# Mutating a nanobody against a DUF6624 domain-containing protein

Target, a DUF6624 domain-containing protein from Acetobacteraceae: MAMFNTDWDNSQWVRGILKTHGWTRIVKAGKKSSRMMWLLIQHADNDPALQVMALRQIEPLMKTGQFDKADYALLTDRVSLATVGTQYYGSQLSCQHNHYAPFSLDAKGSDPKVLDARRASMGLMSEAKYLTYLPPHC

Starting nanobody: QVQLVESGGGLVQPGGSLRLSCVASGFTFIRYEDNWFRQAPGKEREFVAGVSWSPGITYYADSVKGRFTVSRDDAKNTVYLQMNSLKPEDTGVYYCKRFVLAIREDLWGQGTQVTVSS

A model of the two together, with the target as the first chain:
Amino acid sequence: MAMFNTDWDNSQWVRGILKTHGWTRIVKAGKKSSRMMWLLIQHADNDPALQVMALRQIEPLMKTGQFDKADYALLTDRVSLATVGTQYYGSQLSCQHNHYAPFSLDAKGSDPKVLDARRASMGLMSEAKYLTYLPPHC
Amino acid sequence: QVQLVESGGGLVQPGGSLRLSCVASGFTFIRYEDNWFRQAPGKEREFVAGVSWSPGITYYADSVKGRFTVSRDDAKNTVYLQMNSLKPEDTGVYYCKRFVLAIREDLWGQGTQVTVSS
């Protein structure tokens, strides 16, 4: 657990592991290892290149069901916000005018039916239902 | 507006036990990670223990493994740290932290003092 000392130290450690072993080896090491590595990558907002590298390694594992769909959706949105400025699954929220609301969605994702179909494909509840669990003010 | 409040700290002799609580108020989230950190005077804040949003996954610093147990009661929105076999080096202010994945924010409590002294 010393690897939780700083985001930069953690990202450098994670980068070495991904270059040497790859996500396939991490998944074979078990759920705890896979979850820990994903959490460290999610915290690495100061290293979007690492997040992109991880996402590209995870994508093939999605095709074979070897990676958690919700974790993938959250990382996809973080990468997309950092690279394109919009998100696909509406998983990332901010405090906007005293209420939680999603960061910018792409043009098609502004239609709630499209957004919720995307979310359902990843095992996520509808955006509207998700927002009901949040405090009414922030 | 969202707050984490630690409690359960105090003065205890070496070998003793304490149970810390961290109550989160004002919201429910589906995906978050709860951690305990501690800070001794003049030292950097260090990780102690954590529990992921999956209830079966916990993490511990090597210095506390086998002595401390982290747990969470989602119904009470409370995270616990059971500290056994306490040592003088466990002395410090203990903070709970919640990382909420959807809002990209770390939420910190104000801390509770733990003093282990003979």

The site was largely helical. It offered hydrophobic side chains (Trp38, Leu39, Leu74, Tyr130), charged ones (Lys32, Arg35, Asp71, Arg78) and a strand carrying Leu93. All three of the nanobody's complementarity-determining regions (CDRs) reached it. Residues are numbered sequentially along each chain, not by an antibody scheme.

Every structure and binding effect described here was predicted by computation rather than measured. Each variant was built from, and compared with, the best design so far, called the reference.

## Variant 1: R104Y

R104Y was predicted to be harmful. In CDR3, Arg104 had packed against the target's Arg78 despite their like charges. Tyrosine removed that repulsion, yet no reliable pose emerged, so the contacts left the loss unexplained. The starting design remained the reference.

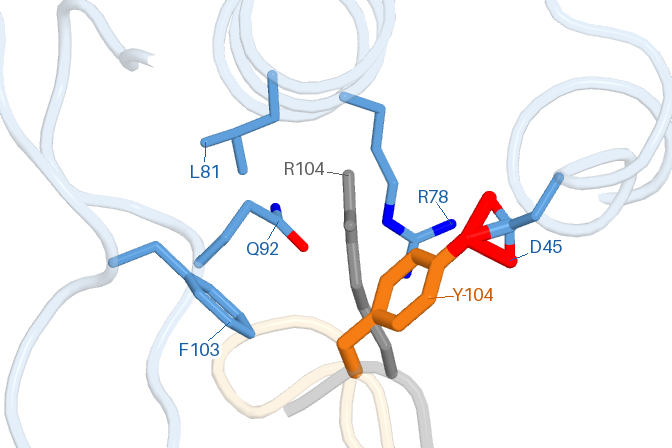
R104Y near the target's Arg78 and Gln92, with the old side chain gray, the new one orange and target residues blue. In every panel, a dashed line is a polar contact in that particular model; some don't hold up in repeat predictions, and the text doesn't count them.

## Variant 2: I30S, E33S, W53N, A102S

Together, I30S, E33S, W53N and A102S were inferior by the score. The binder's Ile30 had rested on the target's Met125 and Tyr130, Glu33 on Leu39, Trp53 on Arg35, and Ala102 on Leu93 and Tyr130. Small polar replacements probably gave up packing surface, but the pose was uncertain and no single mutation could be blamed.

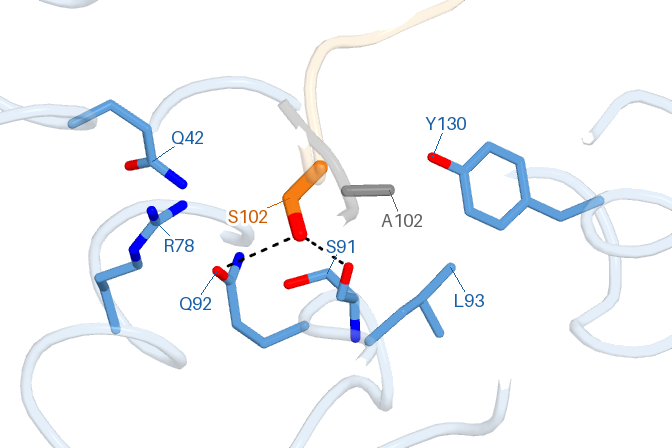
A102S near the target's Leu93 and Tyr130.

## Variant 3: G26A, F29Y, R31V, R104Y

The combination of G26A, F29Y, R31V and R104Y was expected to be a weaker binder, and its placement was unresolved. In CDR1, Gly26 had grazed the target's Pro135, Phe29 had packed on Leu134, and Arg31 had formed a salt bridge with Asp71. Valine could not keep that bridge, although R104Y, already unfavorable alone, might have accounted for the decline.

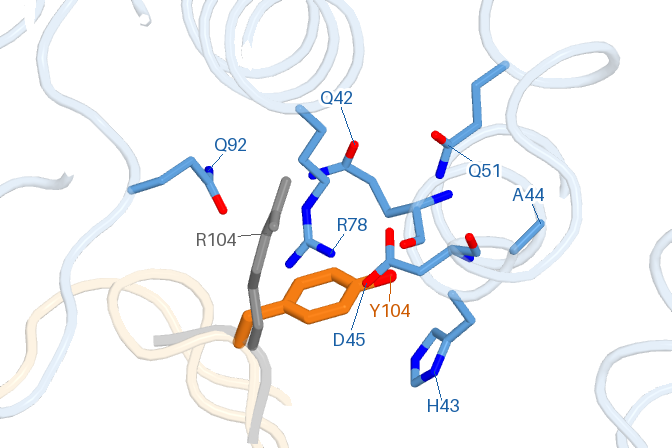
R104Y, overlaid on the reference pose, near the target's Arg78 and Gln92.

## Variant 4: E33M, Y59K, F99W, L101F

E33M, Y59K, F99W and L101F were jointly predicted to boost binding. The pose shifted. In CDR1, Met33 kept glutamate's contact with the target's Leu39 and added His43, plausibly suiting this surface better without a charge. In CDR3, Trp99 packed on His43 as phenylalanine had. Leu101 had touched the target's Trp38 and Leu74 and bonded through its backbone to Arg78; the larger Phe101 lay against Gln42, Leu74, Arg78 and Gln92, with a backbone hydrogen bond to Gln92.

In CDR2, Lys59 gave up tyrosine's packing on the target's Lys32 and Met36, instead touching Trp8 and hydrogen-bonding to the backbone of Asp7. The neighboring Thr58 lost its backbone bond to Lys32. The gain belonged to the set as a whole, and all four mutations entered the new reference.

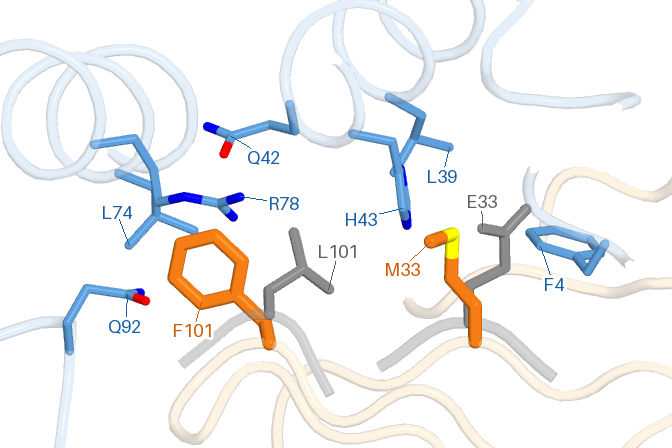
L101F and E33M among the target's Leu39, Gln42, His43, Leu74 and Gln92.

## Variant 5: G50D

G50D was predicted to diminish binding sharply. Gly50 of CDR2 had made no lasting target contact, and the variant had no dependable pose. A charged side chain may have been hard to accommodate where there had been none.

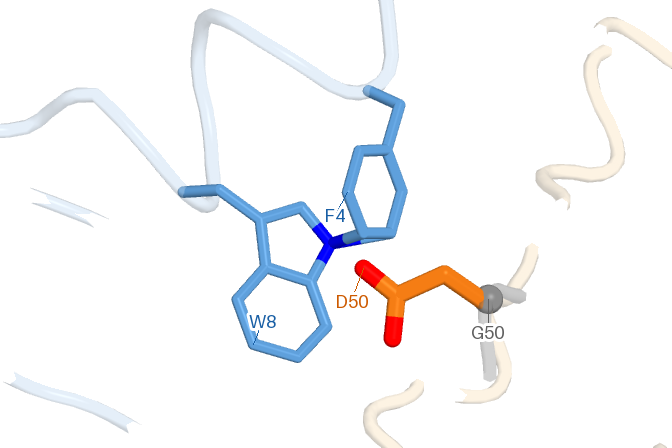
G50D, overlaid on the reference pose, near the target's Phe4 and Trp8.

## Variant 6: R31I, S52A, F101L, R104S

With R31I, S52A, F101L and R104S, the design was far inferior by the score. The binder's Arg31 had packed on the target's Leu74, Ser52 on Leu39, and Phe101 around Gln92, to which Arg104 was also hydrogen-bonded. Shrinking both CDR3 residues may have loosened that patch, but no trustworthy model showed it.

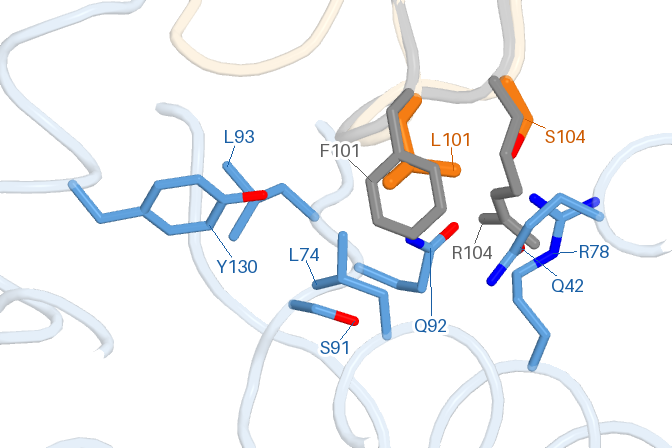
F101L and R104S, overlaid on the reference pose, near the target's Arg78 and Gln92.

## Variant 7: F29M, A102G, I103T, D106E

F29M, A102G, I103T and D106E were predicted to be very harmful as a group, leaving the pose undefined. The binder's Phe29 and Asp106 had made little or no contact. Ala102, however, had paired backbone to backbone with the target's Leu93, and Ile103 had packed on Tyr100. Flexible glycine and polar threonine could have unsettled this grip on the target's strands.

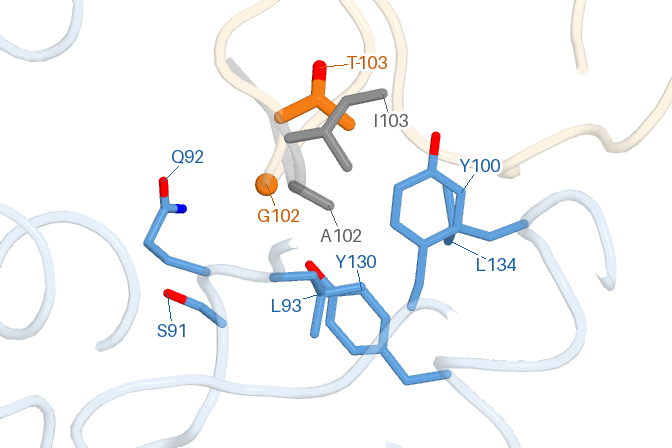
A102G and I103T, overlaid on the reference pose, near the target's Leu93 and Tyr100.

## Variant 8: I103E

I103E alone was expected to give a much weaker binder. No credible pose was found, but a carboxylate would be a poor substitute for isoleucine against the ring of the target's Tyr100. The result suggested a need for hydrophobic packing here.

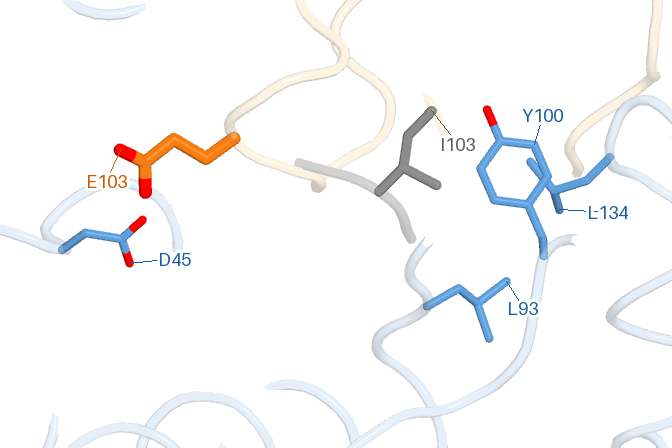
I103E, overlaid on the reference pose, near the target's Leu93 and Tyr100.

## Variant 9: F101L

Reverting F101L was predicted to diminish binding greatly, and the complex could no longer be modelled with confidence. This isolated one mutation from variant 4. Leucine had been accommodated in the starting design, but in this background the broader ring seemed necessary to span the target's Gln42, Leu74, Arg78 and Gln92.

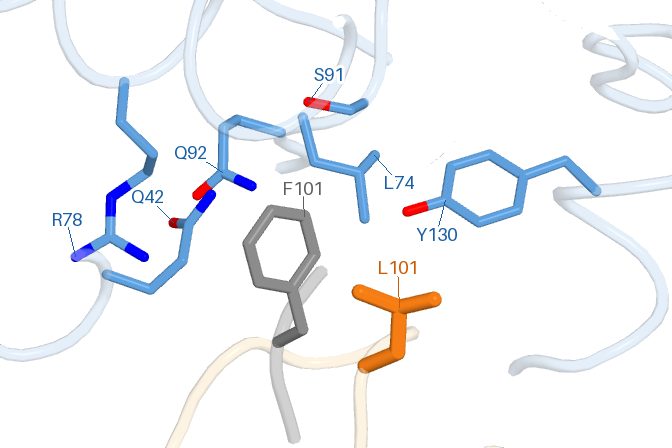
F101L, overlaid on the reference pose, among the target's Gln42, Leu74, Arg78 and Gln92.

## Variant 10: I30S, S52F, P55D, F101L

The set I30S, S52F, P55D and F101L scored as far inferior, without a settled pose. The binder's Ile30 had packed on the target's Tyr130 and Tyr133, Ser52 on Leu39, and Pro55 on Arg35. Aspartate might have paired with that arginine, but F101L was so costly alone that the other mutations could not be judged.

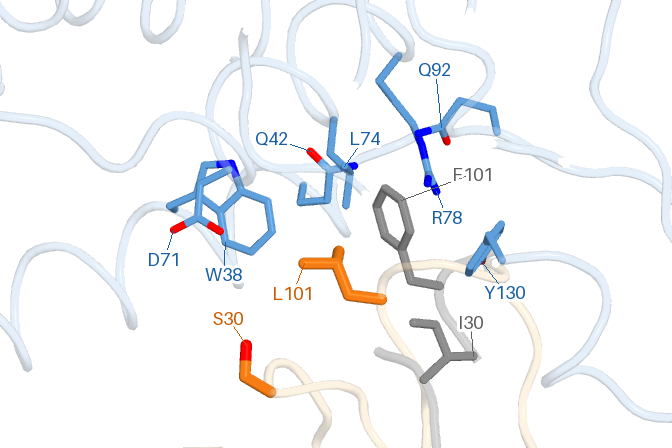
F101L and I30S near the target's Leu74, Gln92 and Tyr130.

## Variant 11: G26A, T28P, S54V, R104H

G26A, T28P, S54V and R104H produced what was expected to be a much weaker binder, with an uncertain orientation. The binder's Gly26 and Thr28 had been peripheral, whereas Ser54 had bonded through its backbone to the target's Arg35, and Arg104 to Gln92. Proline and valine may have altered the loops' shapes, and histidine lacked arginine's reach.

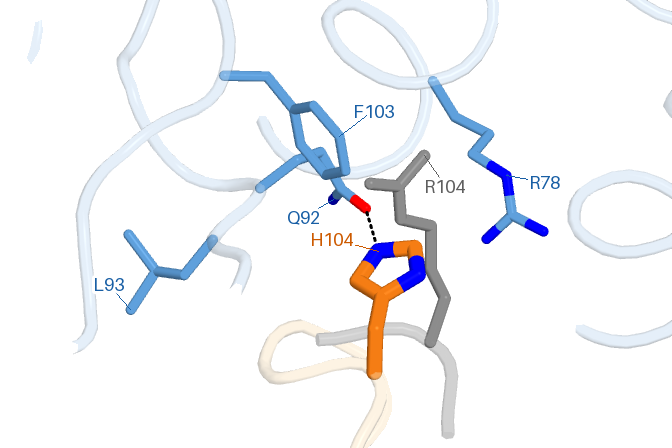
R104H near the target's Arg78 and Gln92.

## Variant 12: V51S

V51S was predicted to be harmful. Val51 of CDR2 had no persistent target contact, and the variant gave no firm pose, so the interface offered no explanation. Valine may have supported the loop from within the nanobody.

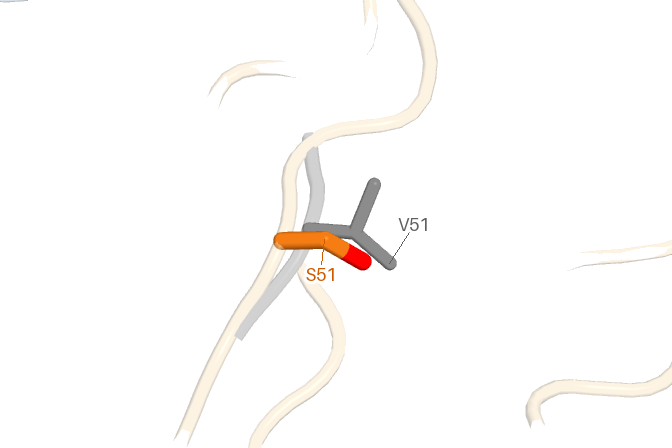
V51S, with no target residue close enough to be drawn.

## Variant 13: F27Q, F29L, R31M, N35Q

F27Q, F29L, R31M and N35Q, all in CDR1, were predicted to diminish binding severely. The binder's Phe27 had covered the target's Tyr133, Leu134 and Pro135, and Arg31 had touched Leu74, while Phe29 and Asn35 only brushed Tyr133 and Trp8, respectively. Lost aromatic packing was a possible cause, though the pose was too doubtful to confirm it.

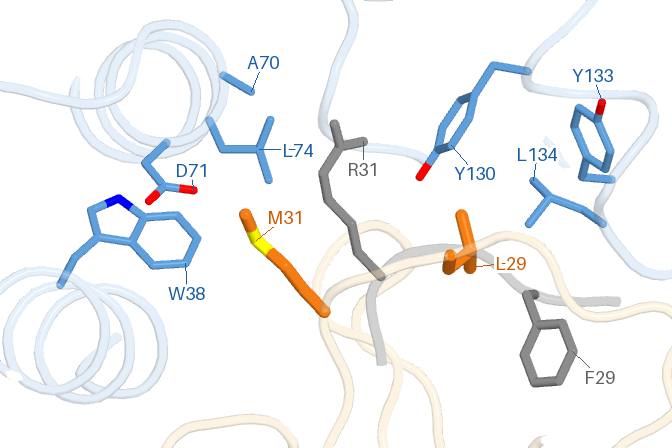
R31M and F29L near the target's Leu74, Tyr130 and Tyr133.

## Variant 14: F29D

By the score, F29D was far inferior. The slight contact of Phe29 with the target's Tyr133 hardly explained so large an effect, and no convincing pose remained. The ring perhaps helped organize CDR1 in a way a small charged residue could not.

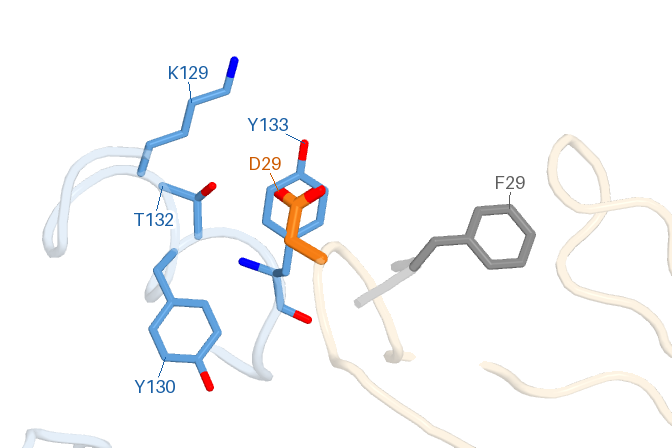
F29D, overlaid on the reference pose, near the target's Tyr130 and Tyr133.

## Variant 15: F27L

F27L was predicted to be very harmful, and it too lacked a reliable pose. Leucine preserved hydrophobicity, so the flat ring of Phe27 probably mattered, either against the target's Tyr133, Leu134 and Pro135 or in shaping CDR1.

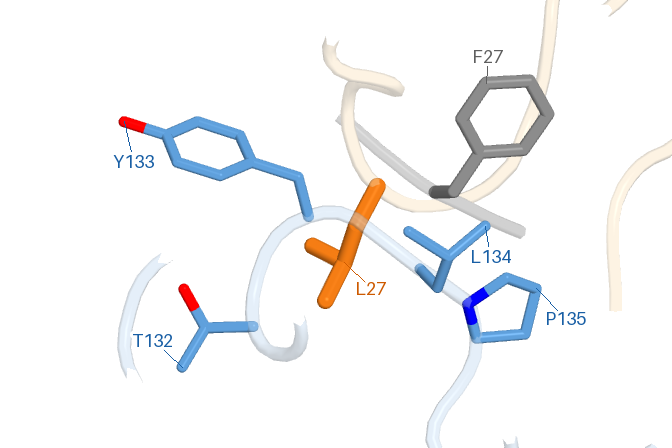
F27L, overlaid on the reference pose, beside the target's Tyr133, Leu134 and Pro135.

## Variant 16: K59Y

K59Y was predicted to boost binding greatly. The restored tyrosine traded lysine's contacts with the target's Asp7 and Trp8 for packing on Phe4, Lys32, Met36 and Leu39, and hydrogen-bonded to the backbone of Lys32 and Met36. A ring tipped with a hydroxyl apparently suited this greasy surface and its accessible backbone.

The pose shifted again. The binder's Arg31 gained salt bridges with the target's Asp68 and Asp71, and Ser52 bonded to Arg35, although Phe27, Ile30 and Ile57 each lost some packing. Variant 4 had thus probably improved in spite of Y59K. This design became the reference.

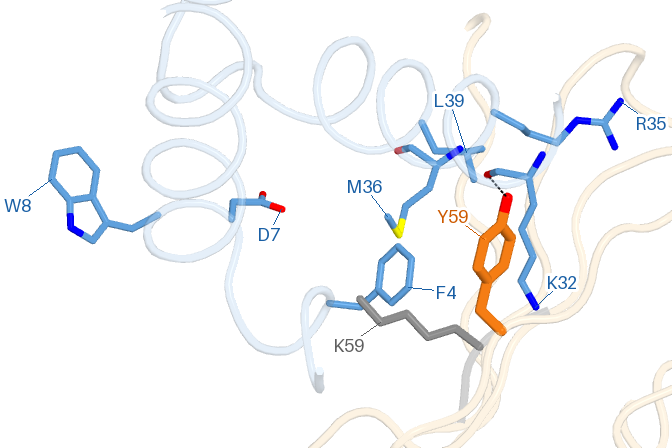
K59Y among the target's Phe4, Asp7, Trp8, Lys32, Met36 and Leu39.

## Variant 17: I57L

The conservative mutation I57L was expected to yield a much weaker binder. In CDR2, Ile57 had packed on the target's Lys31, Lys32 and Arg35; leucine no longer reached Lys31. The binder also lost hydrogen bonds from Ser52 and Trp53 to Arg35 and from Thr28 to Tyr133. New packing by the binder's Ile30 and Ala102 did not compensate. Isoleucine's branching near the backbone may have held the loop in register.

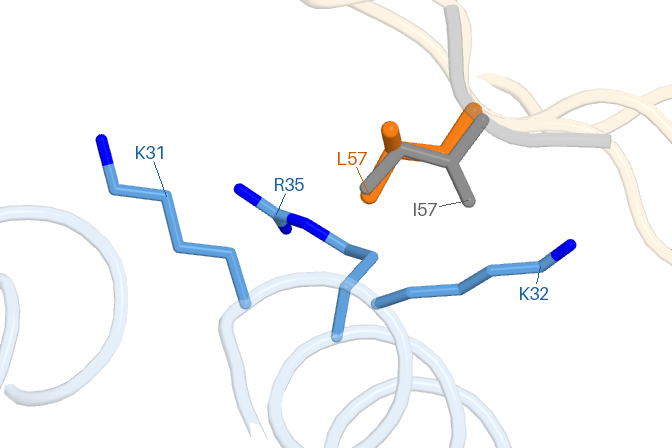
I57L against the target's Lys31, Lys32 and Arg35.

## Variant 18: W53S, W99F, F101L, A102S

W53S, W99F, F101L and A102S together were far inferior by the score, with no secure pose. The binder's Trp53 had covered the target's Arg35, Trp38 and Leu39, and Phe101 now lay on Trp38, Leu39, Gln42 and His43. Trp99 had packed on Phe4, Leu40 and His43 and hydrogen-bonded to His43, while Ala102 paired with the Leu93 backbone. Shrinking three aromatic residues probably stripped the center of the interface, though their shares could not be separated.

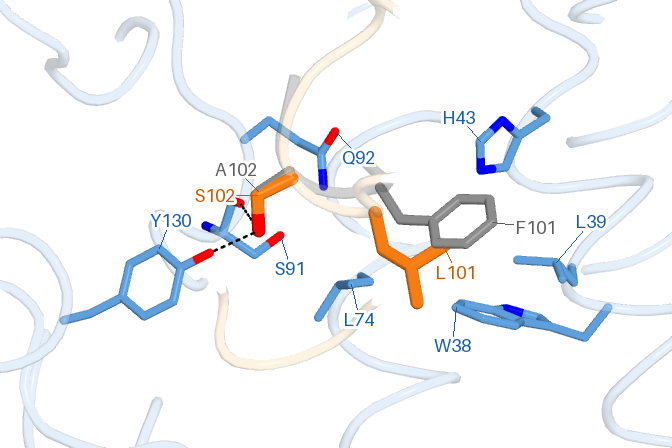
F101L and A102S near the target's Trp38, His43 and Gln92.

## The final design

Variant 16 was the best overall. It carried E33M, F99W and L101F, had a confidently modelled interface, and was far superior to the start by the score.

Final sequence: QVQLVESGGGLVQPGGSLRLSCVASGFTFIRYMDNWFRQAPGKEREFVAGVSWSPGITYYADSVKGRFTVSRDDAKNTVYLQMNSLKPEDTGVYYCKRWVFAIREDLWGQGTQVTVSS

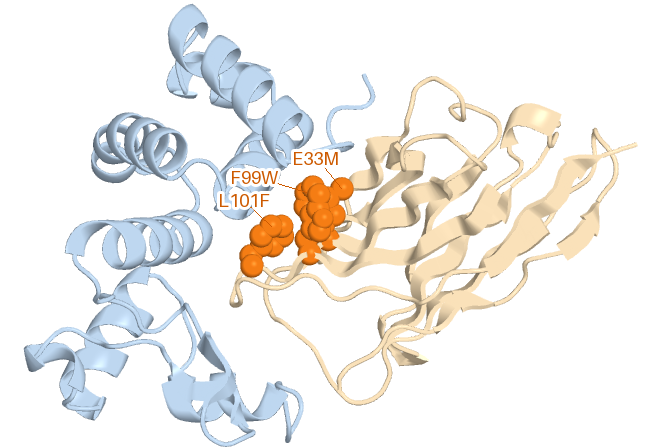
The final complex, with the target pale blue, the binder pale orange and side chains that differ from the start as orange spheres.

## What the predictions favored

The predictions favored large aromatic side chains against the target's helical face from Lys32 to His43. Binder Tyr59 and Phe101 had the clearest support from single mutations. Trp53 lay in the same region, as did Met33 and Trp99, but these were changed only in groups.

Around this core, the models preferred Ile57 against the target's Lys31, Lys32 and Arg35, Phe27 near Pro135, and Ile103 against Leu93 and Tyr100. They also placed Arg31 beside the target's Asp68 and Asp71, and the backbone of Ala102 against Leu93. Arg104 outperformed tyrosine despite the target's nearby Arg78.

The changes to avoid were acidic residues at binder positions 29, 50 and 103, lysine at 59 and serine at 51. Even leucine was disfavored at 27, 57 and 101, suggesting that this target rewarded side-chain shape as well as hydrophobicity.